Designing a nanobody against an Lrp/AsnC ligand binding domain

The target was an Lrp/AsnC ligand binding domain-containing protein from a Marine Group I thaumarchaeote.

Target sequence: MNISYVLISCEVGAEKSILAELKSLESVKEVSGLFGGYDIIVKLEAMSEEEIKDIVVSKIRNLKKIRTIVVLTVKETQ

Starting nanobody, numbered sequentially along the chain: QVQLVETGGGLVQAGGSLRLSCAASGNIFSINIMGWFRQAPGKQRELVAAIDIGGSIFYADSVKGRFTISRDNTKGSVYLQMNSLKPEDTAVYYCAAFIPRGPGDTDQYWGRGTQVTVSS

Computed backbone of the complex, before any changes:
Amino acid sequence: MNISYVLISCEVGAEKSILAELKSLESVKEVSGLFGGYDIIVKLEAMSEEEIKDIVVSKIRNLKKIRTIVVLTVKETQ
Amino acid sequence: QVQLVETGGGLVQAGGSLRLSCAASGNIFSINIMGWFRQAPGKQRELVAAIDIGGSIFYADSVKGRFTISRDNTKGSVYLQMNSLKPEDTAVYYCAAFIPRGPGDTDQYWGRGTQVTVSS
Repeated sequence: MNISYVLISCEVGAEKSILAELKSLESVKEVSGLFGGYDIIVKLEAMSEEEIKDIVVSKIRNLKKIRTIVVLTVKETQ
Repeated sequence: QVQLVETGGGLVQAGGSLRLSCAASGNIFSINIMGWFRQAPGKQRELVAAIDIGGSIFYADSVKGRFTISRDNTKGSVYLQMNSLKPEDTAVYYCAAFIPRGPGDTDQYWGRGTQVTVSS
């Protein structure tokens, strides 16, 4: 499993609808709010880094009223 | 390219304190986010605290009120003051730096980690 933390800023007032959309995604394991200039932090788990990138680009980025997205990918090297 | 070196780990009794330091070198002025992650034996690596270039801070709920992250953008350094340490804080702590390039495309750099062991 590959893990990433996705930081999202959105338009004022869109936080609840975006959180609801994010919680519906199977790959989303945790959702938190409030990180300074970012409104939402999402923890993603997926089978590969490629799948995480696809989720971000095709599912998260397409949500209405998103301003910016930053992906923090966790290395699994042991 | 960015290189990260952690220092400050060690053995401490519960209730004690440690201060972790992370020195970055290389392309340090491109770094947007720096942070600390930790990995306990048999667990996934987890985000502990992060700080962006503007000084905005995130803490995991498990460390809120006990840990303080700070950053010196001119030195490319990040610090983690860990107070009121508990045995469950025992882990390898990793420094990380992130340079966003686009949606889903972030350059990431990791230190080798420093061991923190909290005895009961």

Every structure here was computed, and every effect on binding was inferred from those models rather than measured.

We begin with I57L+F58D+G104K. When these substitutions were introduced into the binder, binding was predicted to weaken, and the complex could not be modelled reliably. In the starting design, our first template, the binder's F58 had rested against target F35 and I41, while I57 and G104 only grazed the target. Putting a charged aspartate on that hydrophobic patch was a plausible cause, though the other substitutions could have contributed.

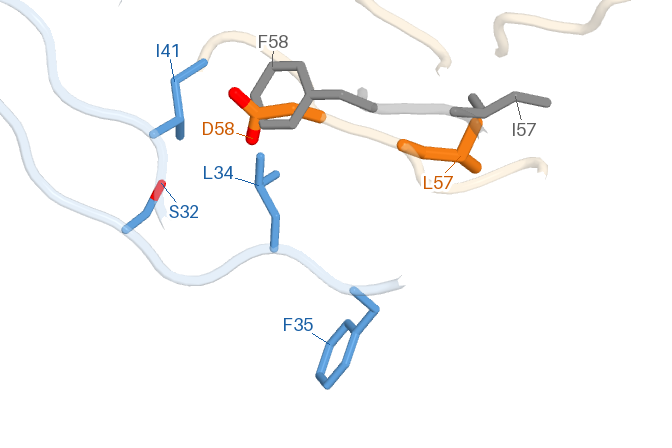
F58D and I57L near target S32, L34, F35 and I41, with old side chains in gray, new ones in orange and target residues in blue. Throughout, dashed lines are the polar contacts of just the one model drawn; only those that persist from model to model count as bonds in the text.

The predicted effect of M34T+S56T on binding was neutral. Binder position 34 had no lasting contact either way. S56 had touched target G36, and threonine added contact with L34 and hydrogen bonds to the backbone of G37 and Y38. Those extra interactions brought no clear benefit, so the template stayed.

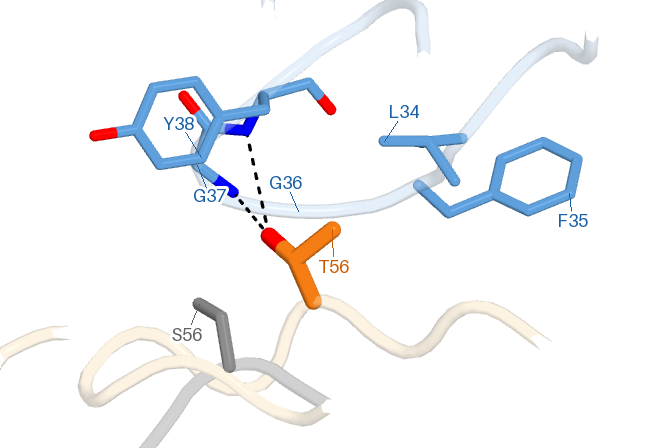
S56T beside the target loop from L34 to Y38.

Given S56I+P100Y, the binder was expected to bind worse, and it had no dependable placement on the target. Isoleucine removed the hydroxyl next to target G36, and tyrosine replaced a compact, rigid proline that had lain against target V70. Either might have been the trouble, and both were dropped.

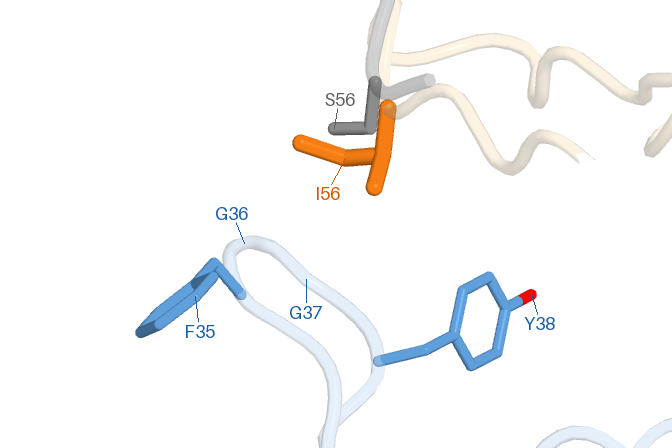
S56I beside target F35, G36, G37 and Y38.

With A50K+G104I+Q108R introduced, predicted binding weakened, again without a trustworthy model. The binder's small A50 had sat against target F35, Q108 had met T73, and G104 had made only glancing contacts. All the replacements were larger, and two were positively charged, so crowding or a poorly accommodated charge was possible. The template was unchanged.

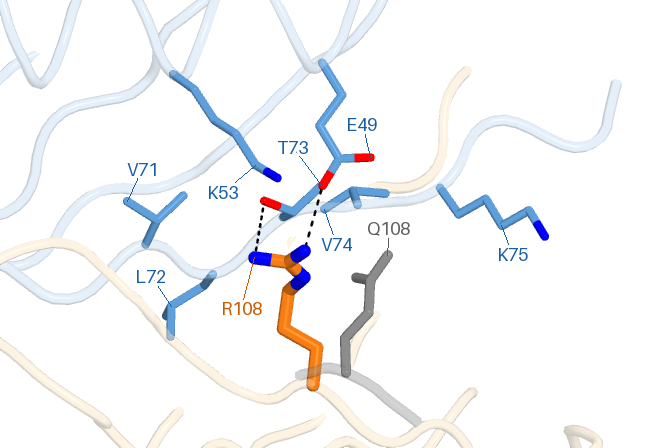
Q108R near target K53 and the stretch from V71 to K75.

The effect of N32E+D52E was computed to be neutral. Binder position 32 only brushed target Y38 before and after. The longer glutamate at 52 reached Y38 properly and hydrogen bonded to the G37 backbone, while the binder's Q108 gained a bond to the backbone of target T73. Once more, added contacts were not enough to change the template.

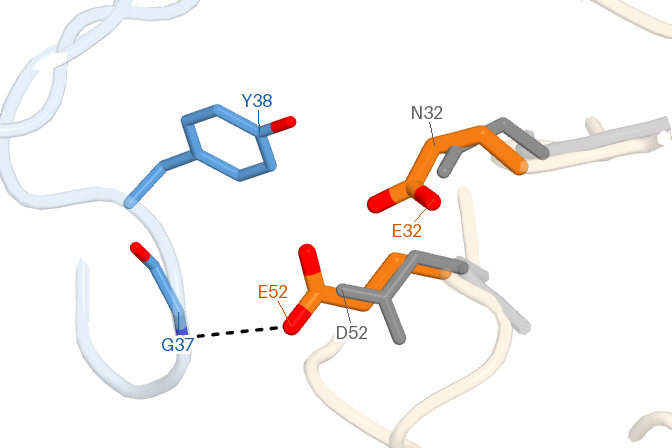
D52E and N32E near target G37 and Y38.

When the binder was given F98Y+Q108N, it was predicted to bind far better. In CDR3, F98 had leaned on target L72. Tyrosine kept that contact, extended it to T73 and hydrogen bonded to the T73 backbone. Meanwhile the shorter N108 drew back from T73, and binder P100 lost touch with target V70. The new hydroxyl seemed the likelier source of the gain, since it could pair with a strand's backbone while the ring stayed on the leucine. Both substitutions entered the template.

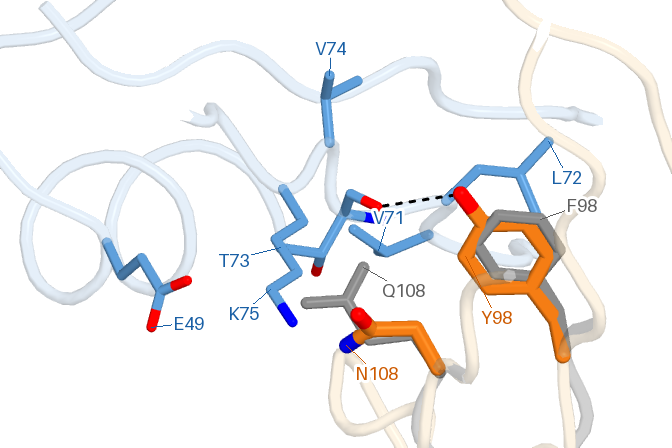
F98Y and Q108N along target V71 to K75.

Once F58Y+Y98F was introduced, modelled binding weakened sharply. Binder position 98 kept target L72 but lost T73 and the hydrogen bond, and position 58 kept I41 but lost L34. The binder's W110 also left target V74 and K75. New contacts elsewhere, including a bond from binder N108 to the T73 backbone, did not compensate, and the variant was set aside.

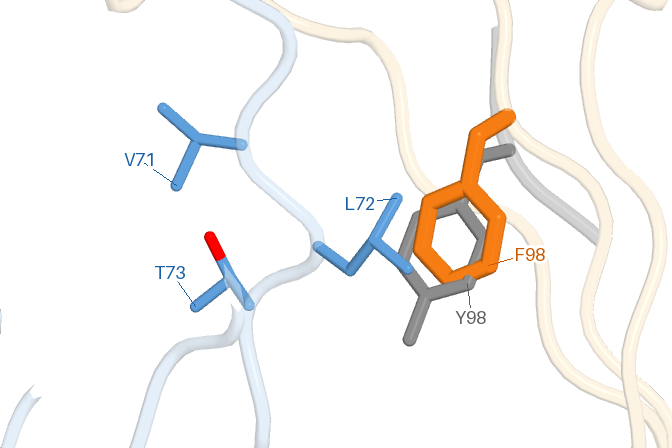
Y98F beside target V71, L72 and T73.

The expected effect of G54D+S56T was neutral. Neither glycine nor aspartate at binder position 54 engaged the target consistently. In this template, S56 already hydrogen bonded to the backbone of target G37, and threonine preserved that bond while adding contact with G36. Neither substitution was adopted at this step.

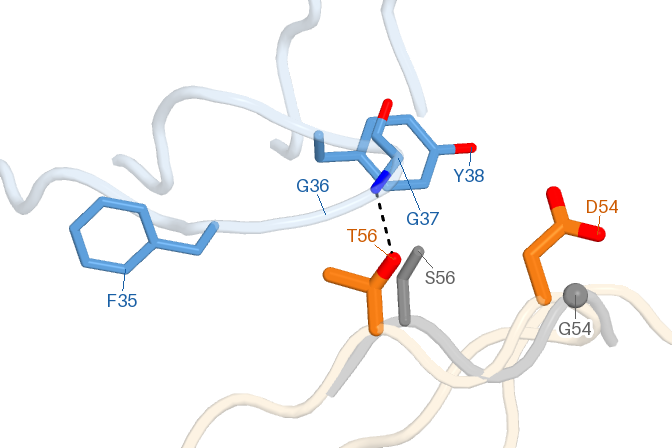
S56T and G54D near target F35 to Y38.

Given I33V+S56T+Y98F, the binder was predicted to bind much worse. The shorter valine in CDR1 held target L72 but no longer reached V70, and F98 again gave up the bond to T73. T56 spread across target G36, G37 and Y38. Since S56T had appeared in two neutral steps, suspicion fell on the other two substitutions. We kept the template.

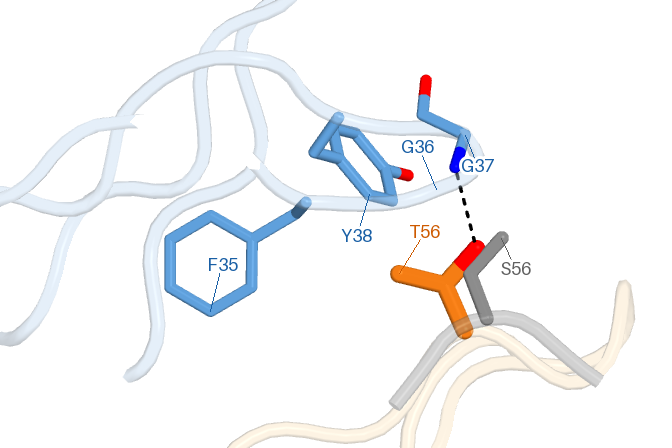
S56T against target F35, G36, G37 and Y38.

With D52E+F58L+Y98H introduced, predicted binding fell steeply, and no reliable arrangement of the complex emerged. In the template, binder D52 had touched target Y38, F58 had covered L34 and I41, and Y98 had held L72 and T73. D52E had been tolerated earlier, which pointed toward the two replaced rings without distinguishing between them. Nothing was carried forward.

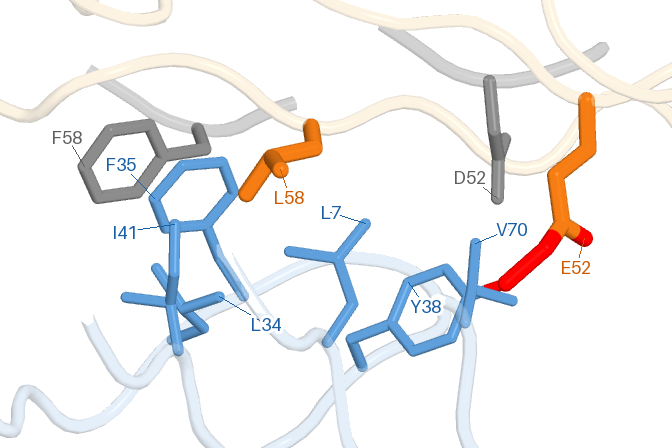
F58L and D52E near target L34, F35, Y38 and I41.

The computed effect of Y98H+T106V was strongly negative, and this pose was uncertain too. Binder Y98 and T106 had hydrogen bonded to the target backbone at T73 and V71, respectively. Valine has threonine's shape without its hydroxyl, and histidine is shorter than tyrosine, so the pair may have undone both attachments to that strand. The template stood.

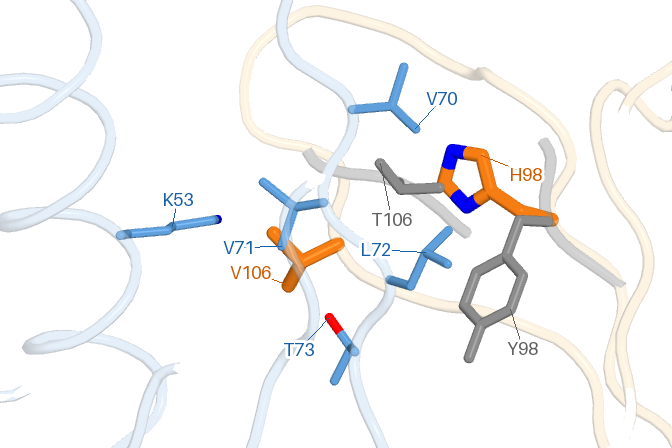
T106V and Y98H, with the variant laid onto the earlier design's pose, beside target K53 and V70 to T73.

When the binder received G54D+P103I+D105Y, it was expected to bind better. Binder P103 had lacked a stable contact in this template, whereas isoleucine lay against target R61. D105 had only skimmed target K53, whereas tyrosine settled on V71. D54 still had no regular partner. Elsewhere, binder A50 and F58 gained target F35, while I33 lost V70 and D52 lost Y38. The larger CDR3 side chains probably helped by covering more surface, and all three substitutions joined the template.

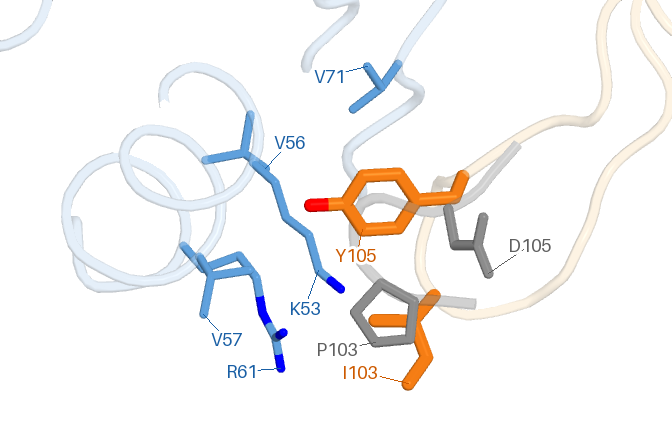
D105Y and P103I near target K53, V57, R61 and V71.

When I33V+S56T+F58Y was introduced, binding was predicted to weaken. The binder's F58 had covered a broad patch of target V31, G33, L34, F35 and I41, of which tyrosine retained only L34 and I41. Binder positions 33, 50 and 56 also came away from F35, with V33 touching L72 and T56 shifting toward Y38. Reduced hydrophobic coverage may have explained the decline, and the template was retained.

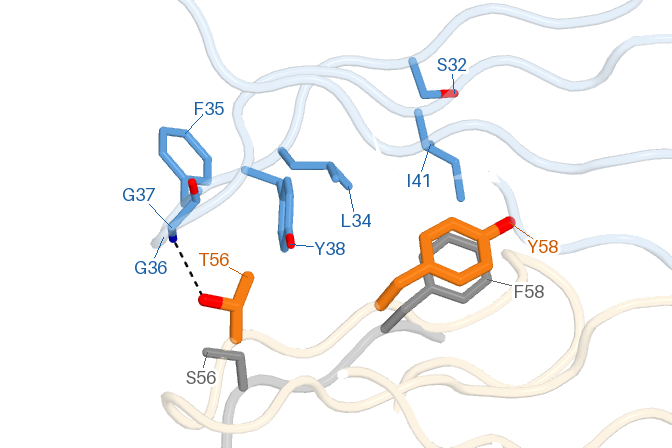
F58Y and S56T near target L34 to Y38 and I41.

The predicted effect of D52S+S56T was positive. Binder position 52 moved from target F35 to Y38. Position 56 left F35 and G36 for L34 and Y38, and hydrogen bonded to the backbone of G37 and Y38. CDR1 joined in, with N32 bonding to Y38 and I33 contacting L7 and Y38. Binder A50 and F58 also let go of F35, so that contact was evidently dispensable here. S56T had brought no gain in earlier combinations, and perhaps the small, uncharged S52 let these loops gather around Y38. This pair went into the template.

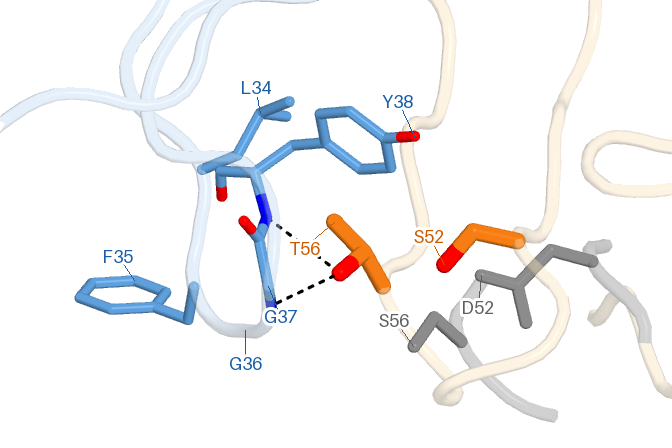
S56T and D52S beside target L34 to Y38.

Given S52D+Y98F+Y105D, the binder was expected to bind far worse. These reversions cost position 98 its bond to target T73 and position 105 its contact with K53, where the tyrosine had been lying in the template. D52 still touched target Y38, but binder T56 lost Y38 and D54 lost a bond it had acquired to the G37 backbone. With several regions disturbed, no single cause stood out, and the reversions were discarded.

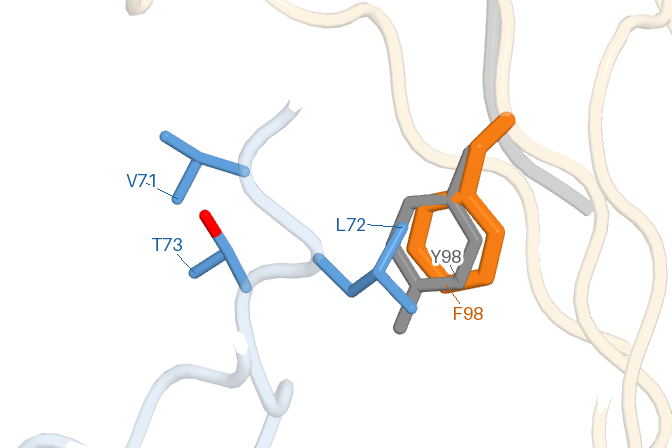
Y98F next to target V71, L72 and T73.

With Y98V+G104Y introduced, modelled binding dropped considerably. Valine still touched target L72 but could offer no side-chain hydrogen bond to T73. Y104 made new contacts with target K53 and V57, while binder I33 slipped from Y38 and L72 to V70. Extra contact with the helix apparently could not make up for those losses, so the template remained.

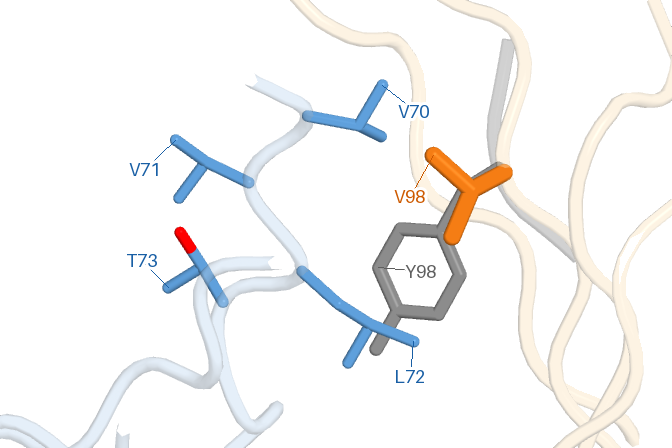
Y98V beside target V70 to T73.

The effect of I33L+I103T was predicted to be strongly negative. Binder I33 had bridged target L7, Y38 and L72, but leucine, the same size with different branching, kept only L72. The smaller, more polar T103 hardly reached target R61. Binder D54, Y98 and P100 lost contacts as well. Side-chain shape seemed to matter at one or both substituted sites, and neither change was kept.

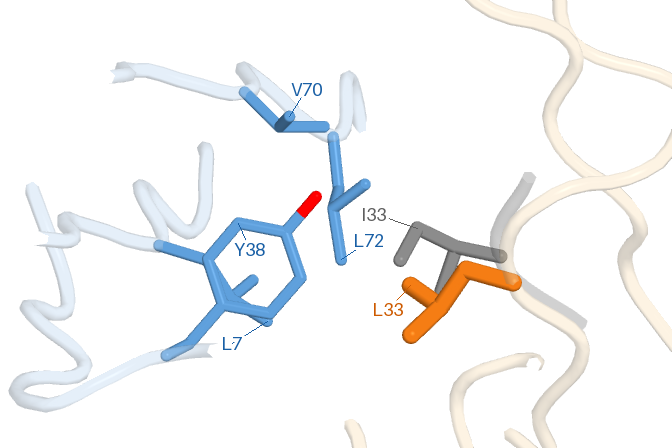
I33L among target L7, Y38, V70 and L72.

When the binder was given T56I+T106F+N108L, it was predicted to bind much worse, and it took up a different pose. I56 lacked the hydroxyl for bonding to the target's G37 and Y38 backbone and scarcely met that loop. F106 lay on target V70 and L72, L108 lay on Y5, and their main chains paired with V71, T73 and K75. These contacts belonged to a rearranged complex, so they said little about the fit in the template, which we kept.

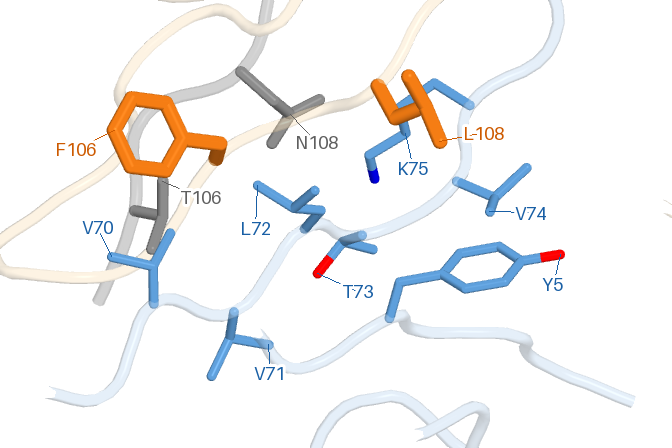
T106F and N108L near target Y5 and V70 to K75.

When I33V+Y98F+Y105D was introduced, predicted binding weakened. Binder V33 kept target L7 and L72 but lost Y38, F98 lost its hold on T73, and D105 only grazed K53 despite their opposite charges. The contacts did not explain why this decline was milder than in the other steps containing Y98F. The template stayed as it was.

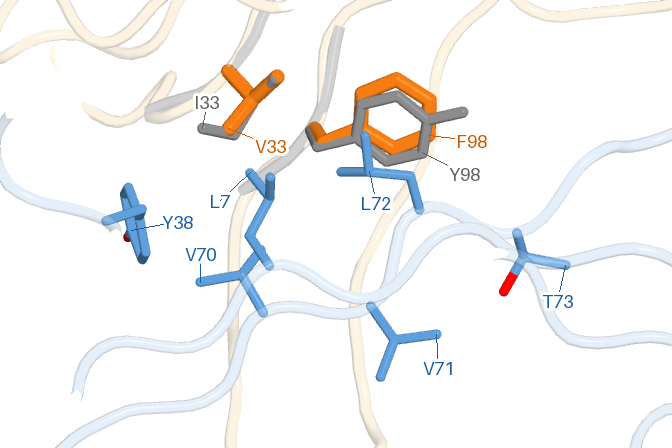
I33V and Y98F near target L7, Y38 and V70 to T73.

The best design overall therefore carried D52S+G54D+S56T+F98Y+P103I+D105Y+Q108N. Its interface was modelled with confidence, and it was predicted to bind far better than the starting nanobody.

Final sequence: QVQLVETGGGLVQAGGSLRLSCAASGNIFSINIMGWFRQAPGKQRELVAAISIDGTIFYADSVKGRFTISRDNTKGSVYLQMNSLKPEDTAVYYCAAYIPRGIGYTDNYWGRGTQVTVSS

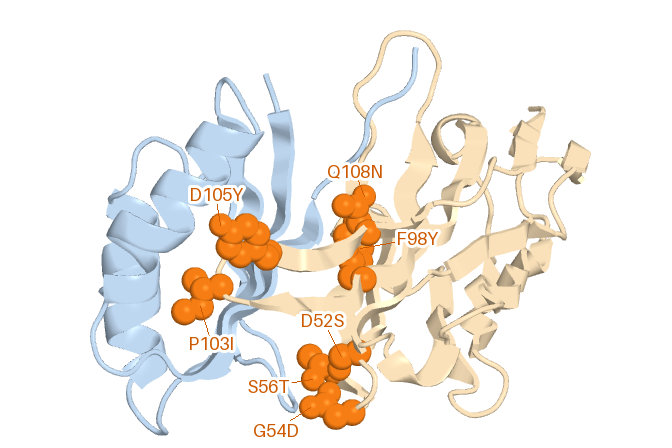
The whole final complex, with the target in pale blue, the binder in pale orange and side chains that differ from the start as orange spheres.

So what did this target want from a binder? Above all, the predictions favored side chains that combined close packing with hydrogen bonds to the target's backbone. Tyrosine at binder position 98 did this at target L72 and T73. Every variant that replaced it with phenylalanine, histidine or valine fared worse, although each also carried other substitutions. Binder T106 supplied a neighboring bond to target V71. At the target's L34 to Y38 loop, the models favored small polar residues, with binder S52 and T56 together and support from D54 and N32.

Around those bonds, the predictions favored well-fitted hydrophobic contacts: binder I33 among target L7, Y38 and L72, F58 on L34 and I41, P100 on V70, and the larger I103 and Y105 against R61 and K53. The binder's framework residues F37, R45, L47 and W110, which were never varied, completed the interface around target Y5, V74 and K75.

The changes to avoid, as far as combined substitutions could show, were losing the hydroxyl at binder positions 56, 98 or 106, reshaping I33, replacing F58, and returning to aspartate at 105. Bulkier residues at 104 also appeared only in designs predicted to bind worse, and additional contacts alone never guaranteed a better prediction.